The target was a nuclear transport factor 2 family protein from Kribbella.

Target sequence: MTATETLLELEDQLWRANREGDGSFYAHWLREDALAVSKYGIIDKAAAVPGIQANHSPYLRTPRTDEKVIIVDENTAVITYRVEVTVLLDGQEAQFPSYASTVWNNTSGDWRVVFHQQTAL

Starting nanobody, numbered sequentially along its chain: QVQLVESGGGLVQPGGSLRLSCAASGFFFSVYRMNWVRQPPGKGLEWVSGISYNGSAKVYADSVEGRFTIIRDNDKKMVYLQMTSLKTEDTAVYYCAKDNANFLSAEFPITSHEGQGTQVTVSS

Predicted structure:
């Protein structure tokens, strides 16, 4: 598989792991210094893994479109896409679209996430 | 079982102050964003304020910015809302609400709650 194909599959697994509460996937595939940023603050790996494992407010569906992979160099790539997240709010499904960026790096031997951020639409 | 217990509401005059408390149990409190939402009489829930899992970011609805302060204490599993310069428009039942500490966090309105809430009435 190409690096592009591998990274797109890994990004899909990030969203699957989020939907399914698979904290073990995050424990392995987030680099130790990984950060996610939003207007609500910064989440590090130490917070993210147990948060995903708890899965108290799961994302029901997370379809992605307009995926692009930017190969920065042999060790670093950026994936961008549009994603629409479905959640239950007070018993009703609601959809929230955003553009997203994820940075992957493989200097540790395997591709691992170092950064994620979304811009709400 | 997630439990969020709000307290500290009451009747105050316009310009007054109140401090609301929210006691949390049944989840890993320190990895969740926490929010205050309110339900004015005859209206739906509206978001008031949010605070990141470690308190590094605090955000406010335009209608309360500069008047309300959100605070958390992860050791005690508490969230507070310090309200000052209260207006009659702030009359509502106030609820705290958790949000996932989610590495892939979507930004969406917080419109649900777990607790009974605490009534704030601002009236002359």
């Amino acid at each position: 598989m190409t690096a592009t194909e591998t990274l797109l599959e890994l990004e899909d697994q990030l969203w699957r792991a989020n939907r399914e509460g698979d904290g073990s996937f995050y424990a392995h595939w987030l680099r130790e210094d990984a950060l996610a940023v939003s207007k609500y603050g910064i989440i590090d790996k130490a917070a993210a893994v147990p948060g995903i494992q708890a899965n108290h407010s799961p994302y029901l569906r997370t379809p992605r479109t307009d995926e692009k992979v930017i190969i920065v160099d042999e060790n670093t790539a950026v994936i961008t896409y549009r994603v629409e997240v479905t959640v239950l709010l007070d018993g009703q499904e609601a959809q929230f679209p955003s553009y997203a960026s994820t940075v992957w790096n493989n200097t540790s031997g395997d591709w691992r996430v170092v950064f994620h951020q979304q811009t709400a639409l | 079982q997630v439990q969020l217990v709000e307290s500290g509401g009451g009747l105050v005059q316009p310009g007054g102050s109140l401090r609301l408390s929210c006691a949390a149990s049944g989840f890993f409190f320190s990895v969740y964003r926490m929010n205050w939402v309110r339900q004015p009489p005859g209206k739906g829930l509206e978001w008031v304020s949010g605070i990141s899992y470690n308190g590094s970011a605090k955000v406010y609805a335009d209608s309360v910015e500069g008047r309300f302060t959100i605070i958390r204490d992860n050791d005690k599993k508490m969230v507070y809302l310090q309200m000052t310069s209260l207006k009659t428009e702030d009359t509502a039942v106030y609820y705290c609400a958790k949000d996932n500490a989610n590495f892939l966090s979507a930004e969406f309105p917080i419109t649900s709650h777990e607790g009974q809430g605490t009534q704030v009435t601002v009236s002359s």

All structures and effects on binding described here were computed, and none has been checked by experiment.

The first mutant carried F28P, replacing a phenylalanine that rested against the target's P50. It was predicted to bind more tightly than the starting nanobody and became the working design. The proline met target A54, while the binder's Y32 gained contact with G51 and A54, and its N102 traded target Y59 for I52. Proline restricts the backbone, so it may have favored a loop shape that suited this helix.

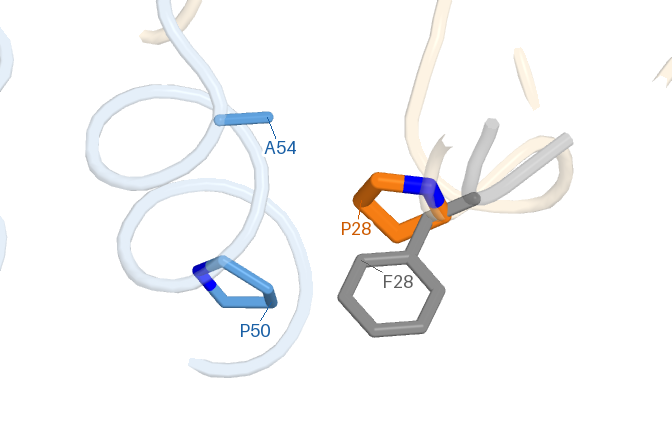
F28P near target P50 and A54, with the old side chain in gray, the new one in orange and target residues in blue. In every panel, a dashed line is a polar contact in that particular model; only those that persist from model to model count as bonds in the text.

Next, F108H changed a ring that lay against the target's F96. When binding was modeled, this mutant held on about as strongly as the working design, so the edit was left out. Histidine still touched F96 and also reached target A120, though a few contacts elsewhere were lost. A more polar ring could apparently do much the same job.

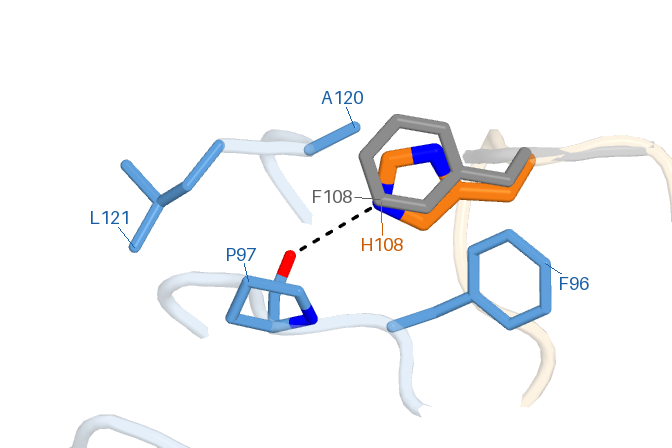
F108H beside target F96, P97, A120 and L121.

T111I altered a threonine that only grazed the target's L88 and L89. With this edit, the predicted strength of the complex stayed about the same, and T111 was retained. Isoleucine merely brushed L89, probably too far from the surface for its greasier side chain to matter.

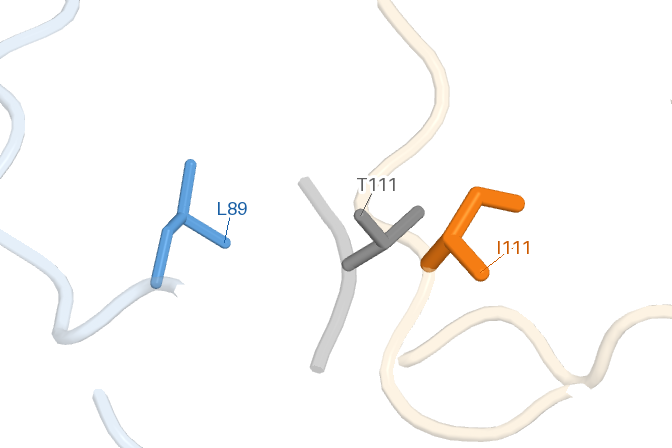
T111I near target L89.

P28R and S52R put arginines in place of the proline on target A54 and a serine at the fringe of target Y40. This mutant was expected to bind less avidly than the working design and was dropped. It could not be placed reliably on the target, leaving no contacts to interpret. Either long, charged side chain might have been hard to accommodate.

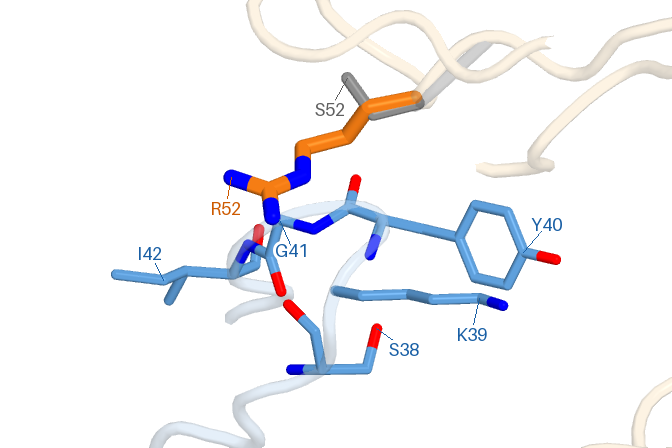
S52R, laid onto the earlier design's pose, with target S38 through I42.

Another pair, A57L and F103Y, changed an alanine against target Y40 and a phenylalanine nestled among target Y26, L30, A34, L35, A36, A48, V113 and H116. Predicted binding was far weaker than for the working design, and neither edit was kept. Again, no trustworthy binding arrangement emerged. Burying a hydroxyl in that largely nonpolar pocket could be costly, but crowding by the leucine could also have been responsible.

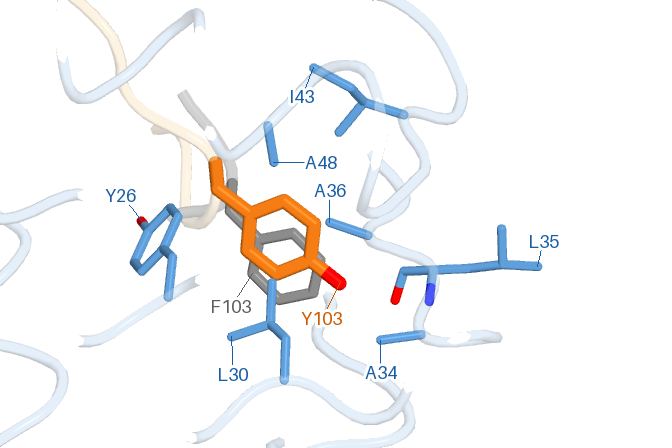
F103Y among target residues including Y26, L30, A36 and A48.

Y32F removed the hydroxyl from a tyrosine that lay against target G51 and A54 and hydrogen-bonded to the G51 backbone. In the computed assessment, this mutant bound far more strongly and took over as the working design. The ring kept both neighbors without the hydrogen bond. Farther away, the binder's N100 and S105 replaced L104 and A106 as hydrogen-bond partners of target Y59, and the A106 backbone bonded to target S38. The benefit may have come partly from this rearrangement of the long binding loop.

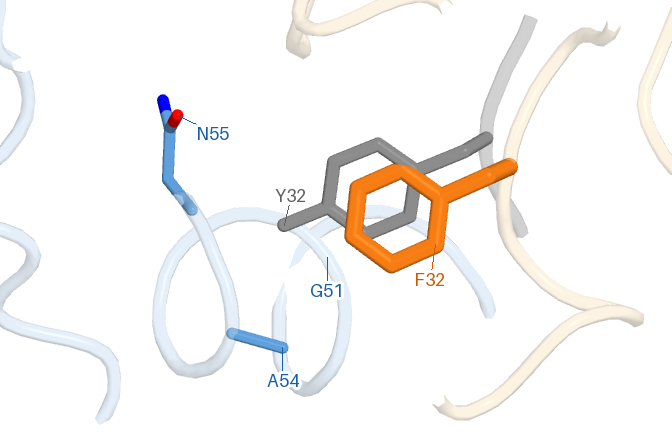
Y32F beside target G51, A54 and N55.

N100D introduced a negative charge at an asparagine whose backbone hydrogen-bonded to target Y59. Owing to this edit, the modeled complex weakened sharply, and the mutant was set aside. Aspartate touched target N55 and hydrogen-bonded to S57, but the Y59 bond disappeared, and the binder's A106, E107 and F108 lost contacts with target S38, Q118 and S98, respectively. The local gains seemingly came at the expense of the rest of the loop.

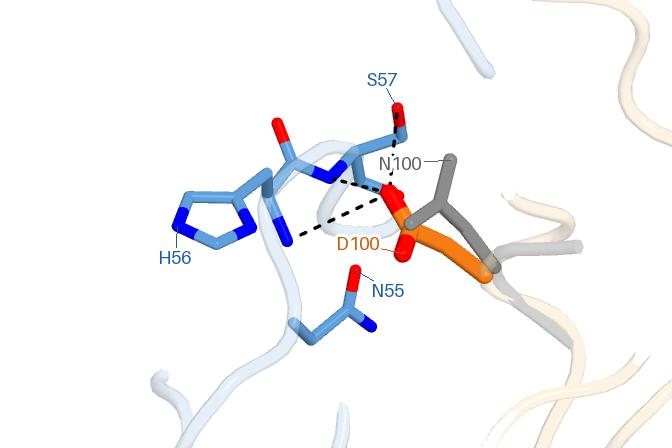
N100D near target N55, H56 and S57.

N100D was then paired with P109L, at a proline resting on target Y40. This mutant was predicted to bind more avidly than the working design, and both edits were carried forward. Leucine stayed on Y40, while D100 formed hydrogen bonds with target N55, H56, S57 and Y59, and the contacts lost in the previous mutant survived. Since N100D alone had fared badly, P109L made the difference in this setting, perhaps by freeing the backbone so that both ends of the loop could settle. Leucine was not tried alone.

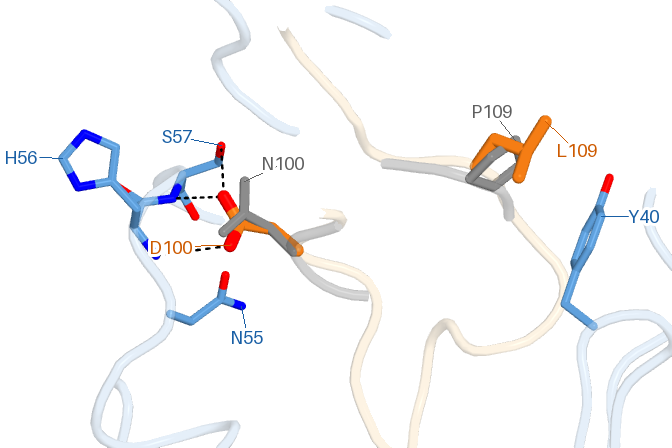
N100D and P109L with target Y40, N55, H56 and S57.

S52F placed a large ring where serine scarcely reached target Y40. The mutant was computed to bind far less tightly than the working design, so serine stayed. Phenylalanine contacted target Y40, G41, I42 and I43, but the binder's D100 lost its bond to the target's S57 backbone, and I110 left target Y59. The added bulk may have nudged the long loop out of position.

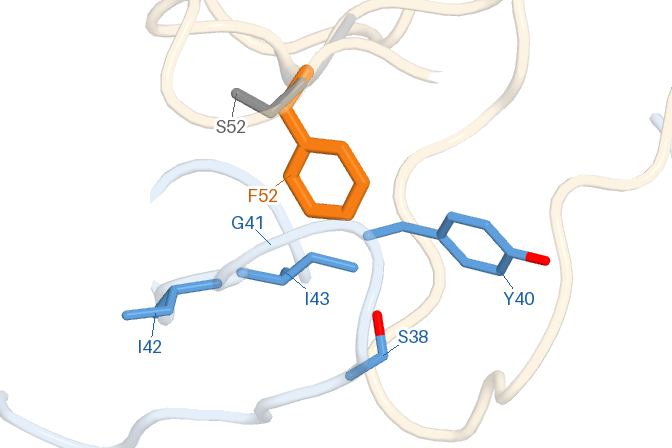
S52F beside target S38 and Y40 through I43.

I110F and S112K changed an isoleucine tucked against target Y59, V87, L89 and F96, and a serine just within reach of target D90. Modeled binding came out far weaker than that of the working design, and both were discarded. F110 only skimmed L89, lysine hardly engaged D90, and the binder's D100 lost its hold on target S57. The ring may have been too large for the isoleucine's niche, although the two edits were not separated.

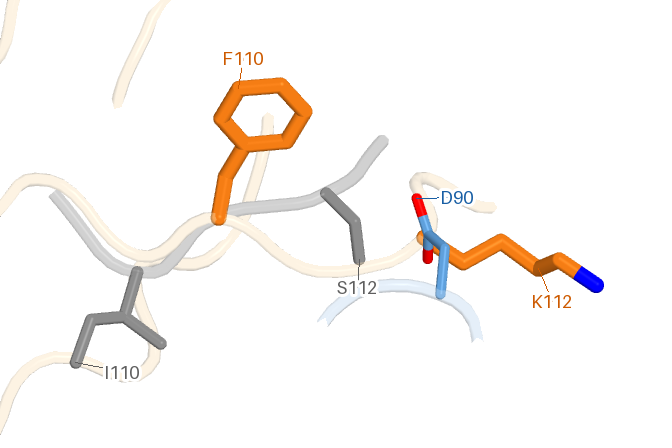
I110F and S112K near target D90, with the old binder laid onto the new pose.

E107Y replaced a glutamate that touched target S38, K39 and Q118 and hydrogen-bonded to the K39 backbone. The edit greatly weakened the predicted complex and was rejected. Tyrosine lay instead against target F96, P97 and A120, bonding to the backbones of P97 and L121, while the binder's P28, F32 and D100 each lost a contact. This suggested that the glutamate had helped position the whole nanobody.

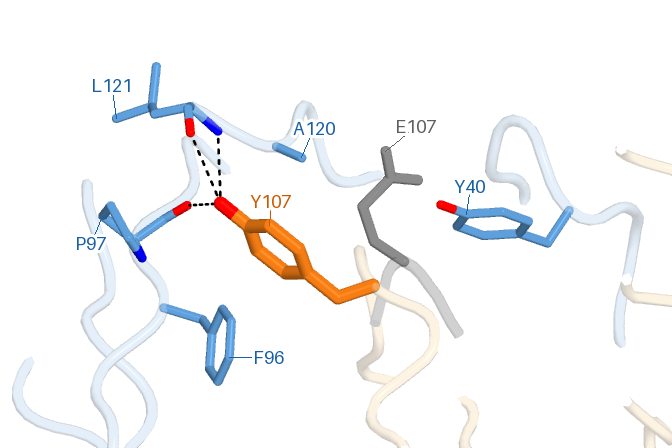
E107Y near target F96, P97, A120 and L121, with the old binder laid onto the new pose.

V31A trimmed a valine lying on target A47 and P50, while D100N removed the charge from the aspartate bonded to target N55, H56, S57 and Y59. The mutant was expected to bind far less avidly than the working design, which stayed unchanged. Alanine kept only P50, and asparagine made just glancing contact with N55. Losing the hydrogen-bond network was a plausible cause, though reduced packing at position 31 may have contributed.

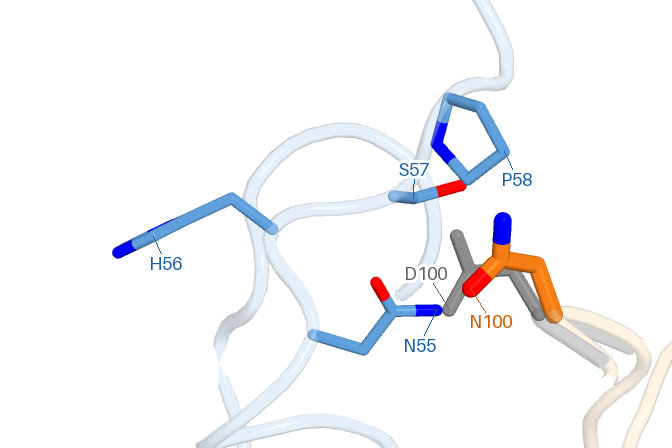
D100N beside target N55 through P58.

N102G deleted a side chain that hydrogen-bonded to target N18 and Y59 and leaned on I52 and Y59. This mutant bound far less tightly than the working design in the prediction, so N102 remained. Glycine barely reached target I43 and Y59, and the binder's I110 also came away from Y59. Lost polar contacts and a floppier backbone could both have hurt.

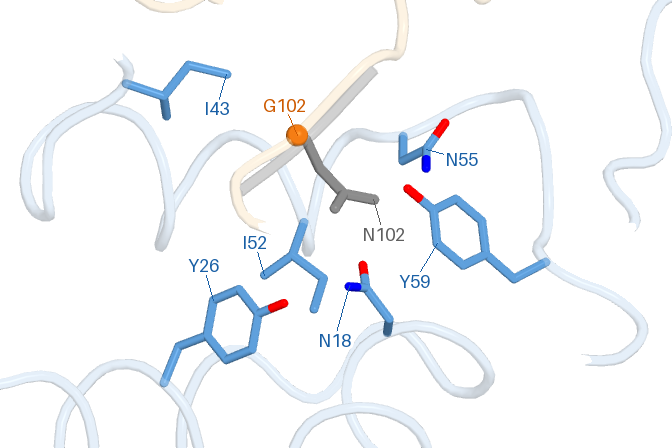
N102G among target residues including N18, I43, I52 and Y59.

F108Y added a hydroxyl to the ring that now sat against target F96, P97, S98 and A120. Its computed binding was about as strong as the working design's, and the edit was not adopted. Tyrosine touched target V85, F96 and S98 and hydrogen-bonded to S98 and Q118. Meanwhile, the binder's N102 swapped its bonds to target N18 and Y59 for one to the A48 backbone, so gains and losses may have canceled.

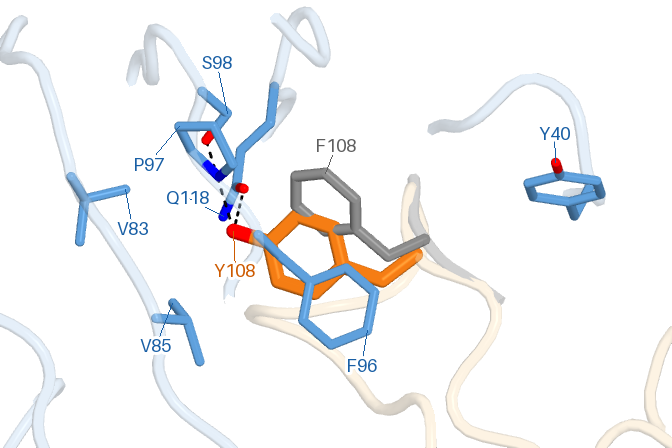
F108Y with target residues including V85, F96, S98 and Q118.

Y53H exchanged a tyrosine that hydrogen-bonded to target D44 and rested on A47. The modeled complex remained about as stable as before, and tyrosine was kept. Histidine preserved the A47 contact without bonding to D44, which suggested that this bond contributed little.

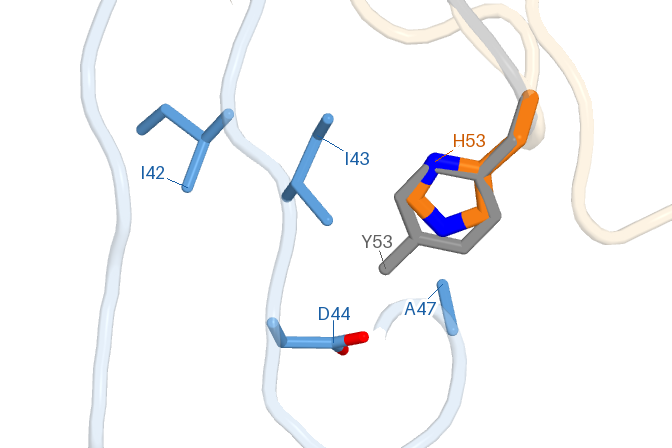
Y53H near target I42, I43, D44 and A47.

I110V shortened the isoleucine lodged among target Y59, V87, L89 and F96. The mutant was expected to bind about as well as the working design and did not replace it. Valine lost Y59 but held the other neighbors, while the binder's E114 came near the similarly charged target D90. A smaller branched side chain apparently covered enough of this hydrophobic patch.

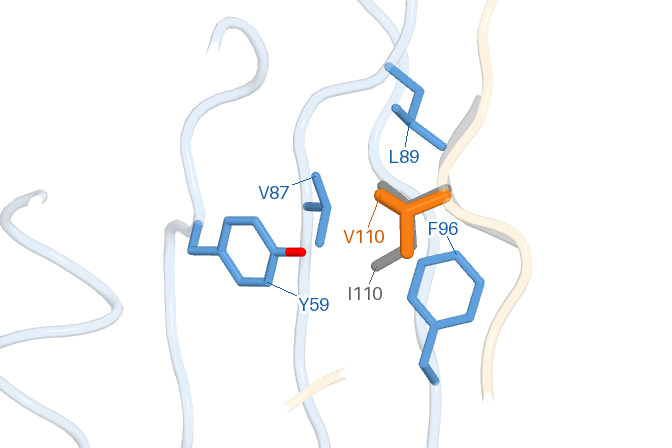
I110V among target Y59, V87, L89 and F96.

N102G was also combined with F108E, changing both the asparagine bonded to target N18 and Y59 and the ring on target F96, P97, S98 and A120. Predicted binding fell far below that of the working design, and neither edit was taken up. Glycine only grazed target I43, and glutamate retained just F96. A charge probably suited that patch poorly, but N102G had been very damaging alone, so the effect of F108E remained uncertain.

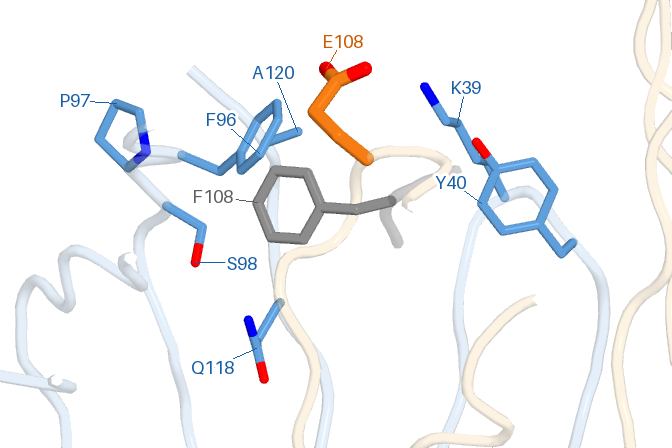
F108E near target residues including F96, P97, S98 and A120.

The best design overall carried F28P, Y32F, N100D and P109L. It had a confidently modeled interface and was predicted to bind far better than the starting nanobody.

Final sequence: QVQLVESGGGLVQPGGSLRLSCAASGFPFSVFRMNWVRQPPGKGLEWVSGISYNGSAKVYADSVEGRFTIIRDNDKKMVYLQMTSLKTEDTAVYYCAKDDANFLSAEFLITSHEGQGTQVTVSS

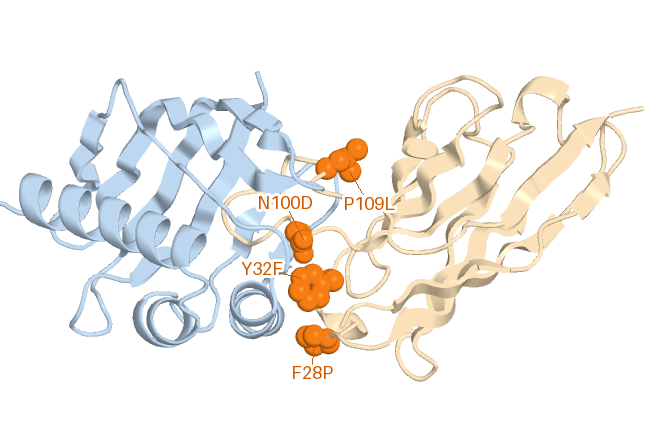
The final complex, with the target in pale blue, the binder in pale orange and side chains that differ from the start as orange spheres.

For this target, the predictions favored a long binder loop combining hydrophobic anchors with well-placed polar groups. F103 filled the pocket around target Y26, L30 and V113, and L104 lay against target L14 and W15, although neither was edited alone. Binder position 108 accepted phenylalanine, tyrosine or histidine, and position 110 accepted isoleucine or valine. Asparagine was favored at 102 and glutamate at 107, while aspartate at 100 was favored only alongside leucine at 109. Along the target helix from A47 to A54, the preferred binder surface was nonpolar, made of P28, V31 and F32.

The predictions argued against bulk at binder position 52, glycine at 102 and tyrosine at 107. Arginine at 28, tyrosine at 103 and phenylalanine at 110 were also suspect, though each appeared only with another edit. Above all, new local contacts tended not to help when they cost the long loop its existing grip.